# Interface mutations in a nanobody designed against the ribonuclease P protein

The target was the protein component of ribonuclease P from Peptostreptococcaceae, part of the enzyme that processes the 5′ ends of precursor tRNAs.

Target sequence: MDFEMLKKDKEFKYLYSRGKSFANKKLVMYYTYTKSDVPKIGISVSKKVGKAITRNYLRRIIKENLRNRQDLKKNINMIIIVRVGADDLDYRSMGKSLSHLFNKCKLTVNNKGDE

Starting nanobody (VHH) sequence: EVQLVESGGGLVQPGGSLRLSCAASGRTFGVYALAWYRQAPGKGRELVAGISVIGITSYADSVKGRFTISRDNAKNTLYLQMNSLRPEDTAVYYCVASRYAYYRGGLIEPEGEPYWGQGTLVTVSS

Predicted complex (target, then binder):
């Protein structure tokens, strides 16, 4: 899907201070509903997760997973935080972990009756 | 499932200090947003302080500057340091944990089906 990167410190602070959150074993998500139809997505990977190569790889596979799905609500901003111990994720397992967050928080477009 | 047990309550004079602890058993403590609630006699439960999975803290206005929430995930323990205690702080204090949280009015509130401790009584009286 099309999305913009969340870049400004004020935008991160807003989500941490006003957003809803959910955590699984690998990831934490903060999110809020917006009036925009273009999602803004932030990705946070602390130095405790691994070396710079690993952190950049994890950021990249999160972005690719989000680009390659079309079932997310557009009126959301979110931050995806990679937890310590998540350095073993690959593209497919990242996709499963992301889907777990989105399903539990009801952020997918509801098409059960149509699909 | 997690089980939560509070301790450290007691009788203290106004201006005194207490440190509450909440020990957790069961699964990994680190997936939970955590909070302290309190309930004074004849009143509803109120959120006192919260701490997110990533360590962001929040406090009710009535306790800011006096209370400090902290967590030690290695020991599966949540703490509340209470300083400059007042008679209006008298309440049963509860430890609360959830994978879901909402940040409402500057406070981290555990949501969904949170786990609750049994409570520990704090009495502030001369």
């Amino acid at each position: 899907m099309d999305f913009e990167m969340l870049k400004k410190d004020k935008e991160f602070k807003y989500l941490y201070s006003r957003g809803k959150s959910f955590a699984n074993k690998k990831l934490v998500m903060y999110y809020t509903y917006t009036k925009s139809d273009v999602p803004k997505i932030g990705i946070s990977v602390s130095k405790k997760v691994g070396k710079a190569i690993t952190r950049n790889y994890l950021r990249r596979i999160i972005k690719e997973n989000l680009r390659n799905r079309q079932d997310l609500k557009k009126n959301i901003n979110m931050i995806i935080i990679v937890r310590v111990g998540a350095d073993d994720l690959d593209y497919r397992s990242m996709g499963k972990s992301l889907s777990h967050l989105f399903n539990k928080c009801k952020l997918t477009v509801n098409n059960k009756g149509d699909e | 499932e997690v089980q939560l047990v509070e301790s450290g309550g007691g009788l203290v004079q106004p201006g005194g200090s207490l440190r509450l602890s909440c020990a957790a058993s069961g699964r990994t403590f680190g997936v939970y947003a955590l909070a302290w609630y309190r309930q004074a006699p004849g009143k509803g439960r109120e959120l006192v302080a919260g701490i997110s999975v990533i360590g962001i803290t929040s406090y009710a206005d009535s306790v800011k500057g006096r209370f400090t929430i902290s967590r030690d995930n290695a020991k599966n323990t949540l703490y509340l340091q209470m300083n400059s205690l007042r008679p209006e702080d008298t309440a049963v204090y509860y430890c609360v944990a959830s994978r879901y949280a909402y940040y409402r009015g500057g406070l981290i509130e555990p949501e969904g089906e949170p786990y609750w401790g049994q409570g520990t009584l704090v009495t502030v009286s001369s």

The site comprised target residues Tyr16 to Lys25, which run from a helix through a strand into a loop, together with Val28, Tyr30, Ile81, Arg83, Lys104 and Cys105. Numbering is sequential along each chain and follows no antibody scheme. All structures and binding effects described here were computed, and none was measured. In each round, mutations were made in the best design so far, termed the parent, and compared with it.

## Round 1: Y103V

The CDR3 mutation Y103V ranked higher than the starting design and became the parent. The starting nanobody could not be placed reliably on the target, whereas the variant packed Val103 against target Ser17. A smaller side chain may have fitted more easily beside the helix, although there was no dependable starting structure for comparison.

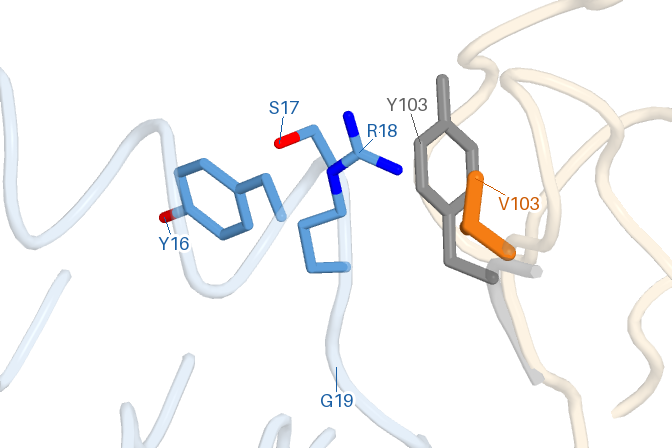
Y103V beside target Tyr16 to Gly19, with the old side chain in gray, the new one in orange and target residues in blue. Dashes in these pictures mark polar contacts in a single prediction; a bond that most other predictions lack is treated as absent in the text.

## Round 2: Y100V

Y100V, also in CDR3, was predicted to diminish binding sharply. The parent's Tyr100 lay against target Phe22 and hydrogen-bonded to the backbone of target Lys104, but valine gave no reliable complex. Short and nonpolar, it probably could replace neither the aromatic packing nor the bond.

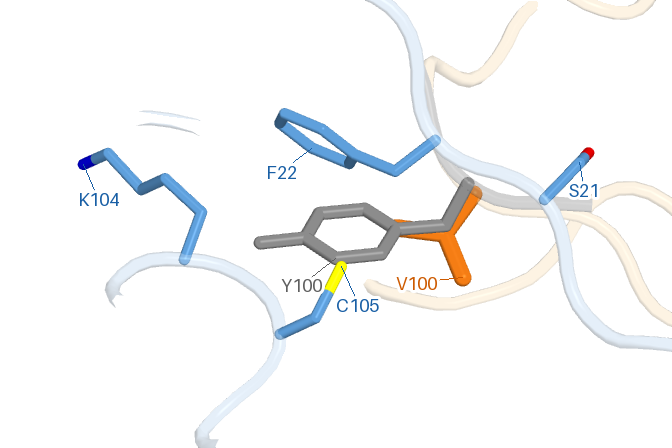
Y100V with target Phe22 and Lys104.

## Round 3: Y100S

The Y100S variant ranked lower than the parent. Ser100 only grazed target Ser21 and Phe22, and the bond to target Lys104 was absent. A hydroxyl group was apparently insufficient without the reach and surface of the tyrosine ring.

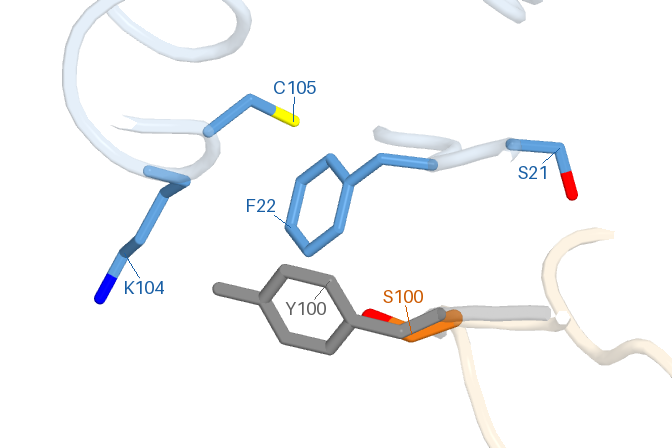
Y100S near target Ser21, Phe22 and Lys104.

## Round 4: Y100G

A large reduction in affinity was expected from Y100G. Glycine removed the side chain that had engaged target Phe22 and Lys104, and no convincing binding mode remained. Added flexibility in CDR3 may have compounded the loss.

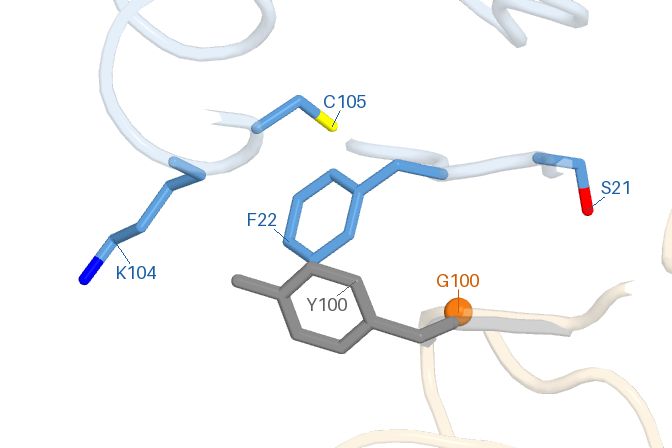
Y100G alongside target Phe22, Lys104 and Cys105.

## Round 5: I54W

In CDR2, I54W ranked far lower than the parent. Binder Ile54 had rested on the target strand residues Tyr30 and Ile81, while the tryptophan variant had no well-defined placement. Both side chains are hydrophobic, so the bulk or shape of the indole was the likelier difficulty.

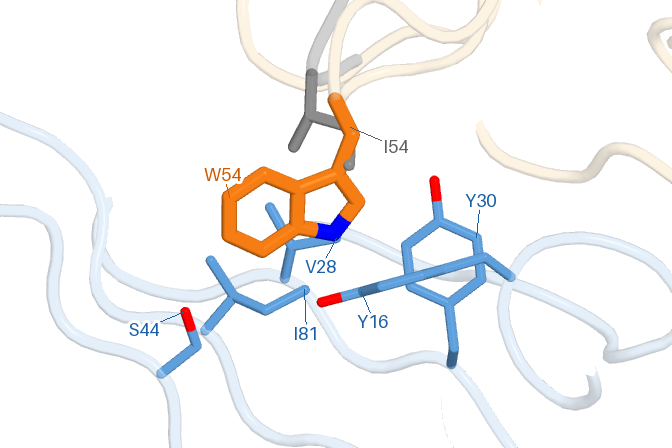
I54W among target Tyr16, Val28, Tyr30 and Ile81.

## Round 6: A101Q

The CDR3 mutation A101Q was expected to reduce affinity. Gln101 kept alanine's backbone hydrogen bond with target Ser21, and binder Ile56 and Val103 gained packing against target Tyr16 and Arg18, respectively. However, the backbone bond between binder Arg99 and target Ala23 disappeared. The longer side chain may have disturbed the alignment of CDR3 along the target strand, at a cost the new packing did not repay.

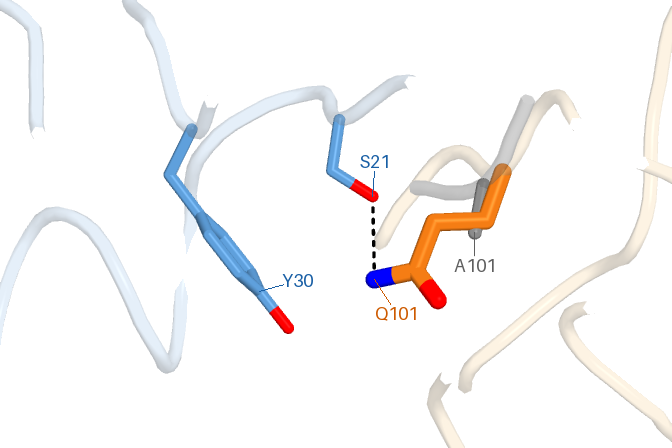
A101Q with target Ser21 and Tyr30.

## Round 7: Y100T and Y102R

Together, Y100T and Y102R ranked far lower than the parent. Binder Tyr100 had contacted target Phe22 and Lys104, and Tyr102 had lain against target Gly19 and Lys20; the double mutant could not be positioned with confidence. Earlier rounds made the loss of Tyr100 a plausible cause, but the two effects could not be separated.

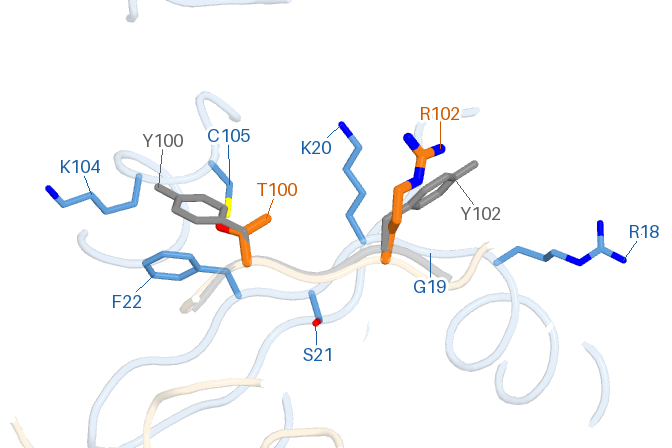
Y100T and Y102R beside target Arg18 to Phe22 and Lys104.

## Round 8: Y100E

Binding was predicted to diminish greatly with Y100E. The tyrosine's contacts with target Phe22 and Lys104 gave way to an uncertain complex. Although the nearby lysine might seem to invite an acidic partner, the parent's hydrogen bond was to its backbone, and a carboxylate is probably a poor neighbor for phenylalanine.

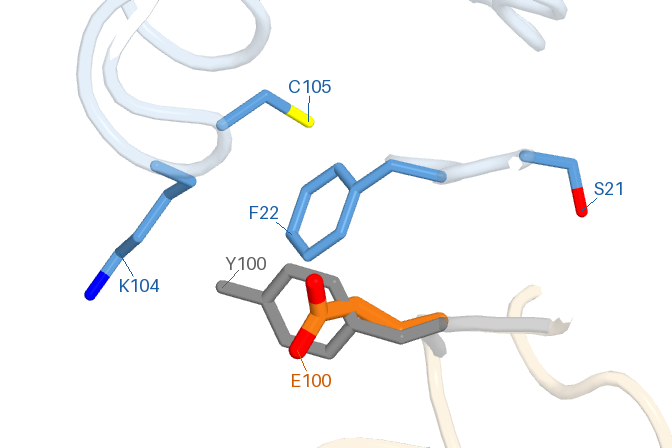
Y100E near target Phe22 and Lys104.

## Round 9: Y102H

Y102H was predicted to boost binding and joined Y103V in the parent. Where Tyr102 had packed against target Gly19 and Lys20, His102 retained the Lys20 contact and hydrogen-bonded to the backbone of target Arg18. Binder Val103 gained packing with target Arg18 and a backbone bond with Gly19, while binder Ile56 met target Tyr16. The compact, polar imidazole seemed to let CDR3 settle more closely around the end of the helix.

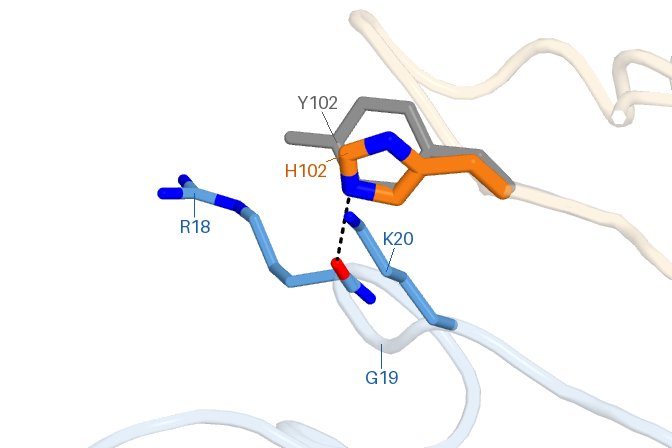
Y102H with target Arg18, Gly19 and Lys20.

## Round 10: G30S

The CDR1 mutation G30S ranked higher and was carried forward. Ser30 preserved the hydrogen bond from the glycine backbone to target Arg83, and neighboring binder Val31 gained contact with target Lys25. Because serine added no contact of its own, it may have acted by restricting the loop's conformation.

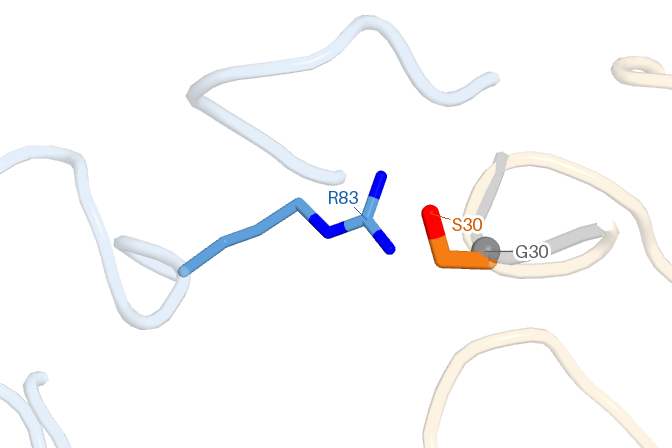
G30S beside target Arg83.

## Round 11: V31M and Y100D

Combining V31M in CDR1 with Y100D in CDR3 was expected to reduce affinity severely. The parent's Val31 had packed against target Asn24 and Lys25, and its Tyr100 had engaged target Phe22 and Lys104. No trustworthy complex emerged for the variant. Aspartate may have shared the difficulty of glutamate, but the effect of methionine alone remained unknown.

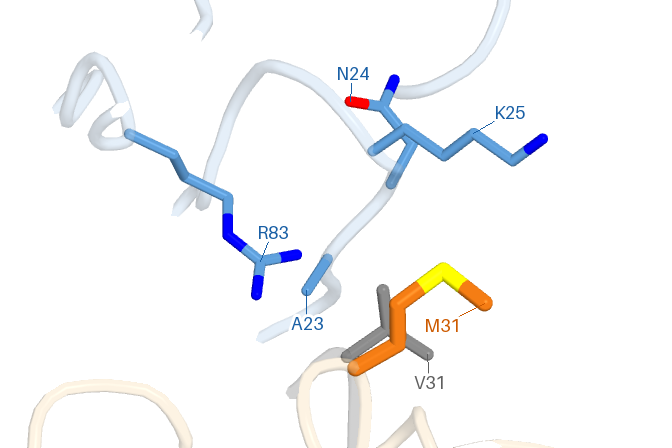
V31M near target Asn24, Lys25 and Arg83.

## Round 12: R99Q and V103S

The CDR3 pair R99Q and V103S was expected to enhance affinity, and both entered the parent. Gln99 kept arginine's packing on target Phe22 and its backbone pairing with target Ala23, adding a side-chain hydrogen bond to the Ala23 backbone. Ser103 retained valine's contact with target Ser17 and backbone bond with Gly19, exchanged packing on Arg18 for a backbone bond, and bonded through its hydroxyl to the backbone of target Tyr16.

Elsewhere, binder Tyr100 gained packing against target Lys104, and binder Gly106 formed a backbone bond with target Ser17. In CDR2, Ile54 lost contact with target Tyr16 and Tyr30, as did Ile56 with Tyr16. The richer hydrogen bonding plausibly outweighed these losses, although neither mutation could be credited individually.

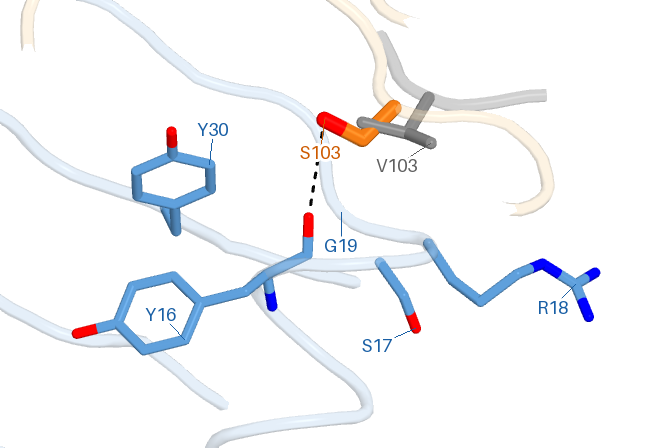
V103S alongside target Tyr16 to Gly19 and Tyr30.

## Round 13: Q99F

With Q99F, the design ranked far lower than its parent. Phe99 still packed against target Phe22 and paired with the Ala23 backbone, but could not supply glutamine's side-chain bond. Binder Tyr100 lost its bond and packing with target Lys104, and binder Val31 lost target Lys25, although Ile54 and Ile56 in CDR2 regained target Tyr16. The rigid ring may therefore have displaced its neighbors as well as removing a polar contact.

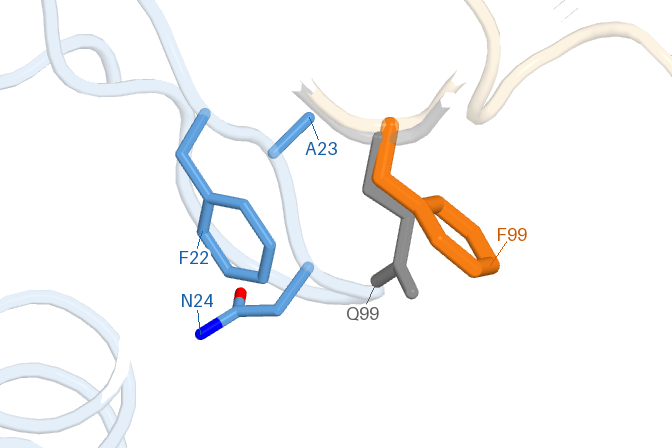
Q99F with target Phe22, Ala23 and Asn24.

## Round 14: R104D

R104D in CDR3 was predicted to diminish binding substantially. Binder Arg104 had only brushed target Ser17, yet the aspartate variant had no reliable placement. So slight a contact did not explain the result; the charge reversal may have altered the loop's conformation.

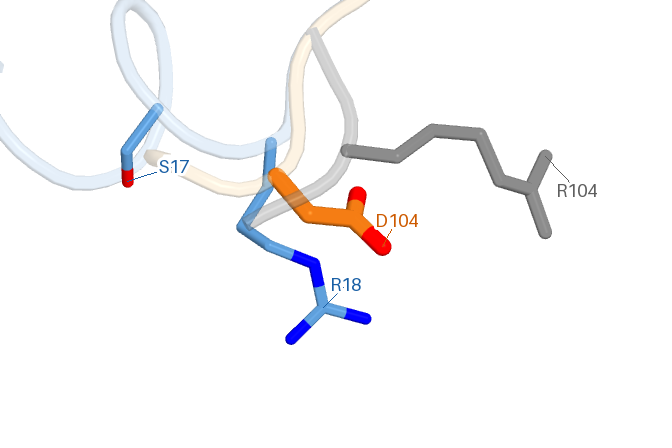
R104D superimposed on the parent's pose, near target Ser17 and Arg18.

## Round 15: Q99L

Q99L was expected to reduce affinity markedly. Leu99 maintained the packing on target Phe22 and backbone pairing with Ala23, but the side-chain bond to Ala23 vanished, as did the contact of binder Val31 with target Asn24. Taken with Q99F, this suggested that hydrophobic packing could not substitute for the glutamine amide.

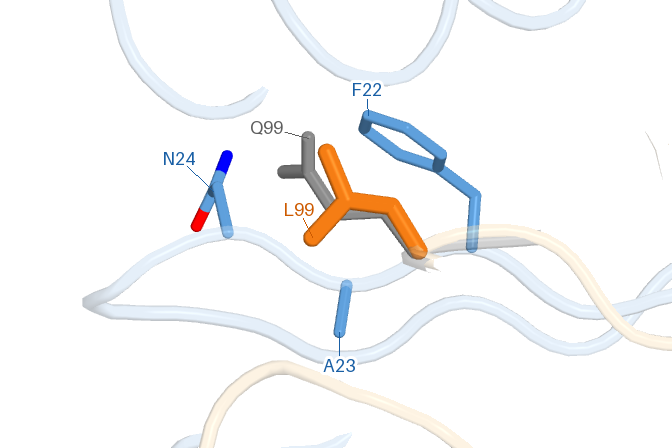
Q99L beside target Phe22, Ala23 and Asn24.

## The final design and the preferences of the site

The best design arose in round 12 and ranked far higher than the start, from which it differed by G30S, R99Q, Y102H and Y103S, the last by way of valine.

Final sequence: EVQLVESGGGLVQPGGSLRLSCAASGRTFSVYALAWYRQAPGKGRELVAGISVIGITSYADSVKGRFTISRDNAKNTLYLQMNSLRPEDTAVYYCVASQYAHSRGGLIEPEGEPYWGQGTLVTVSS

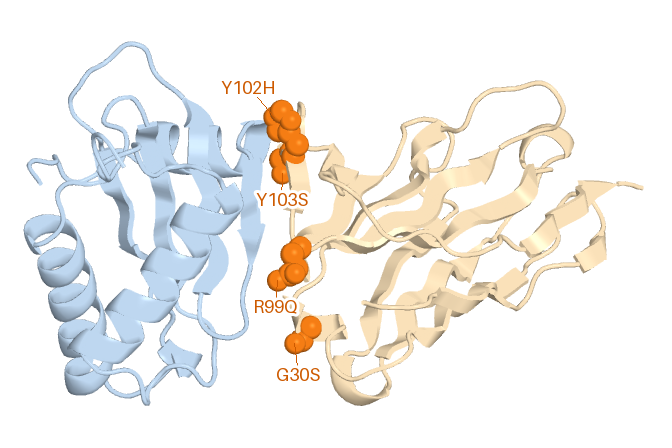
The final complex, with the target in pale blue, the binder in pale orange and side chains that differ from the start as orange spheres.

The predictions favored a binder whose CDR3 followed the target backbone from Tyr16 to Ala23. Binder residues 99 to 103 carried most of this interface, assisted by the backbone of Gly106. Further support came from binder Ser30 at target Arg83, Val31 at target Asn24 and Lys25, and Val53 at target Ala23 and Val28.

Within the binder, the preferred arrangement placed tyrosine at 100 to span target Phe22 and Lys104, a small alanine at 101, a hydrogen-bonding histidine at 102, and serine rather than glycine at 30. Glutamine at 99 and serine at 103, favored as a pair, offered polar side chains to the target backbone. The predictions argued against small or acidic replacements for Tyr100, hydrophobic residues at 99, tryptophan at 54, glutamine at 101, a bulky tyrosine at 103 and aspartate in place of Arg104.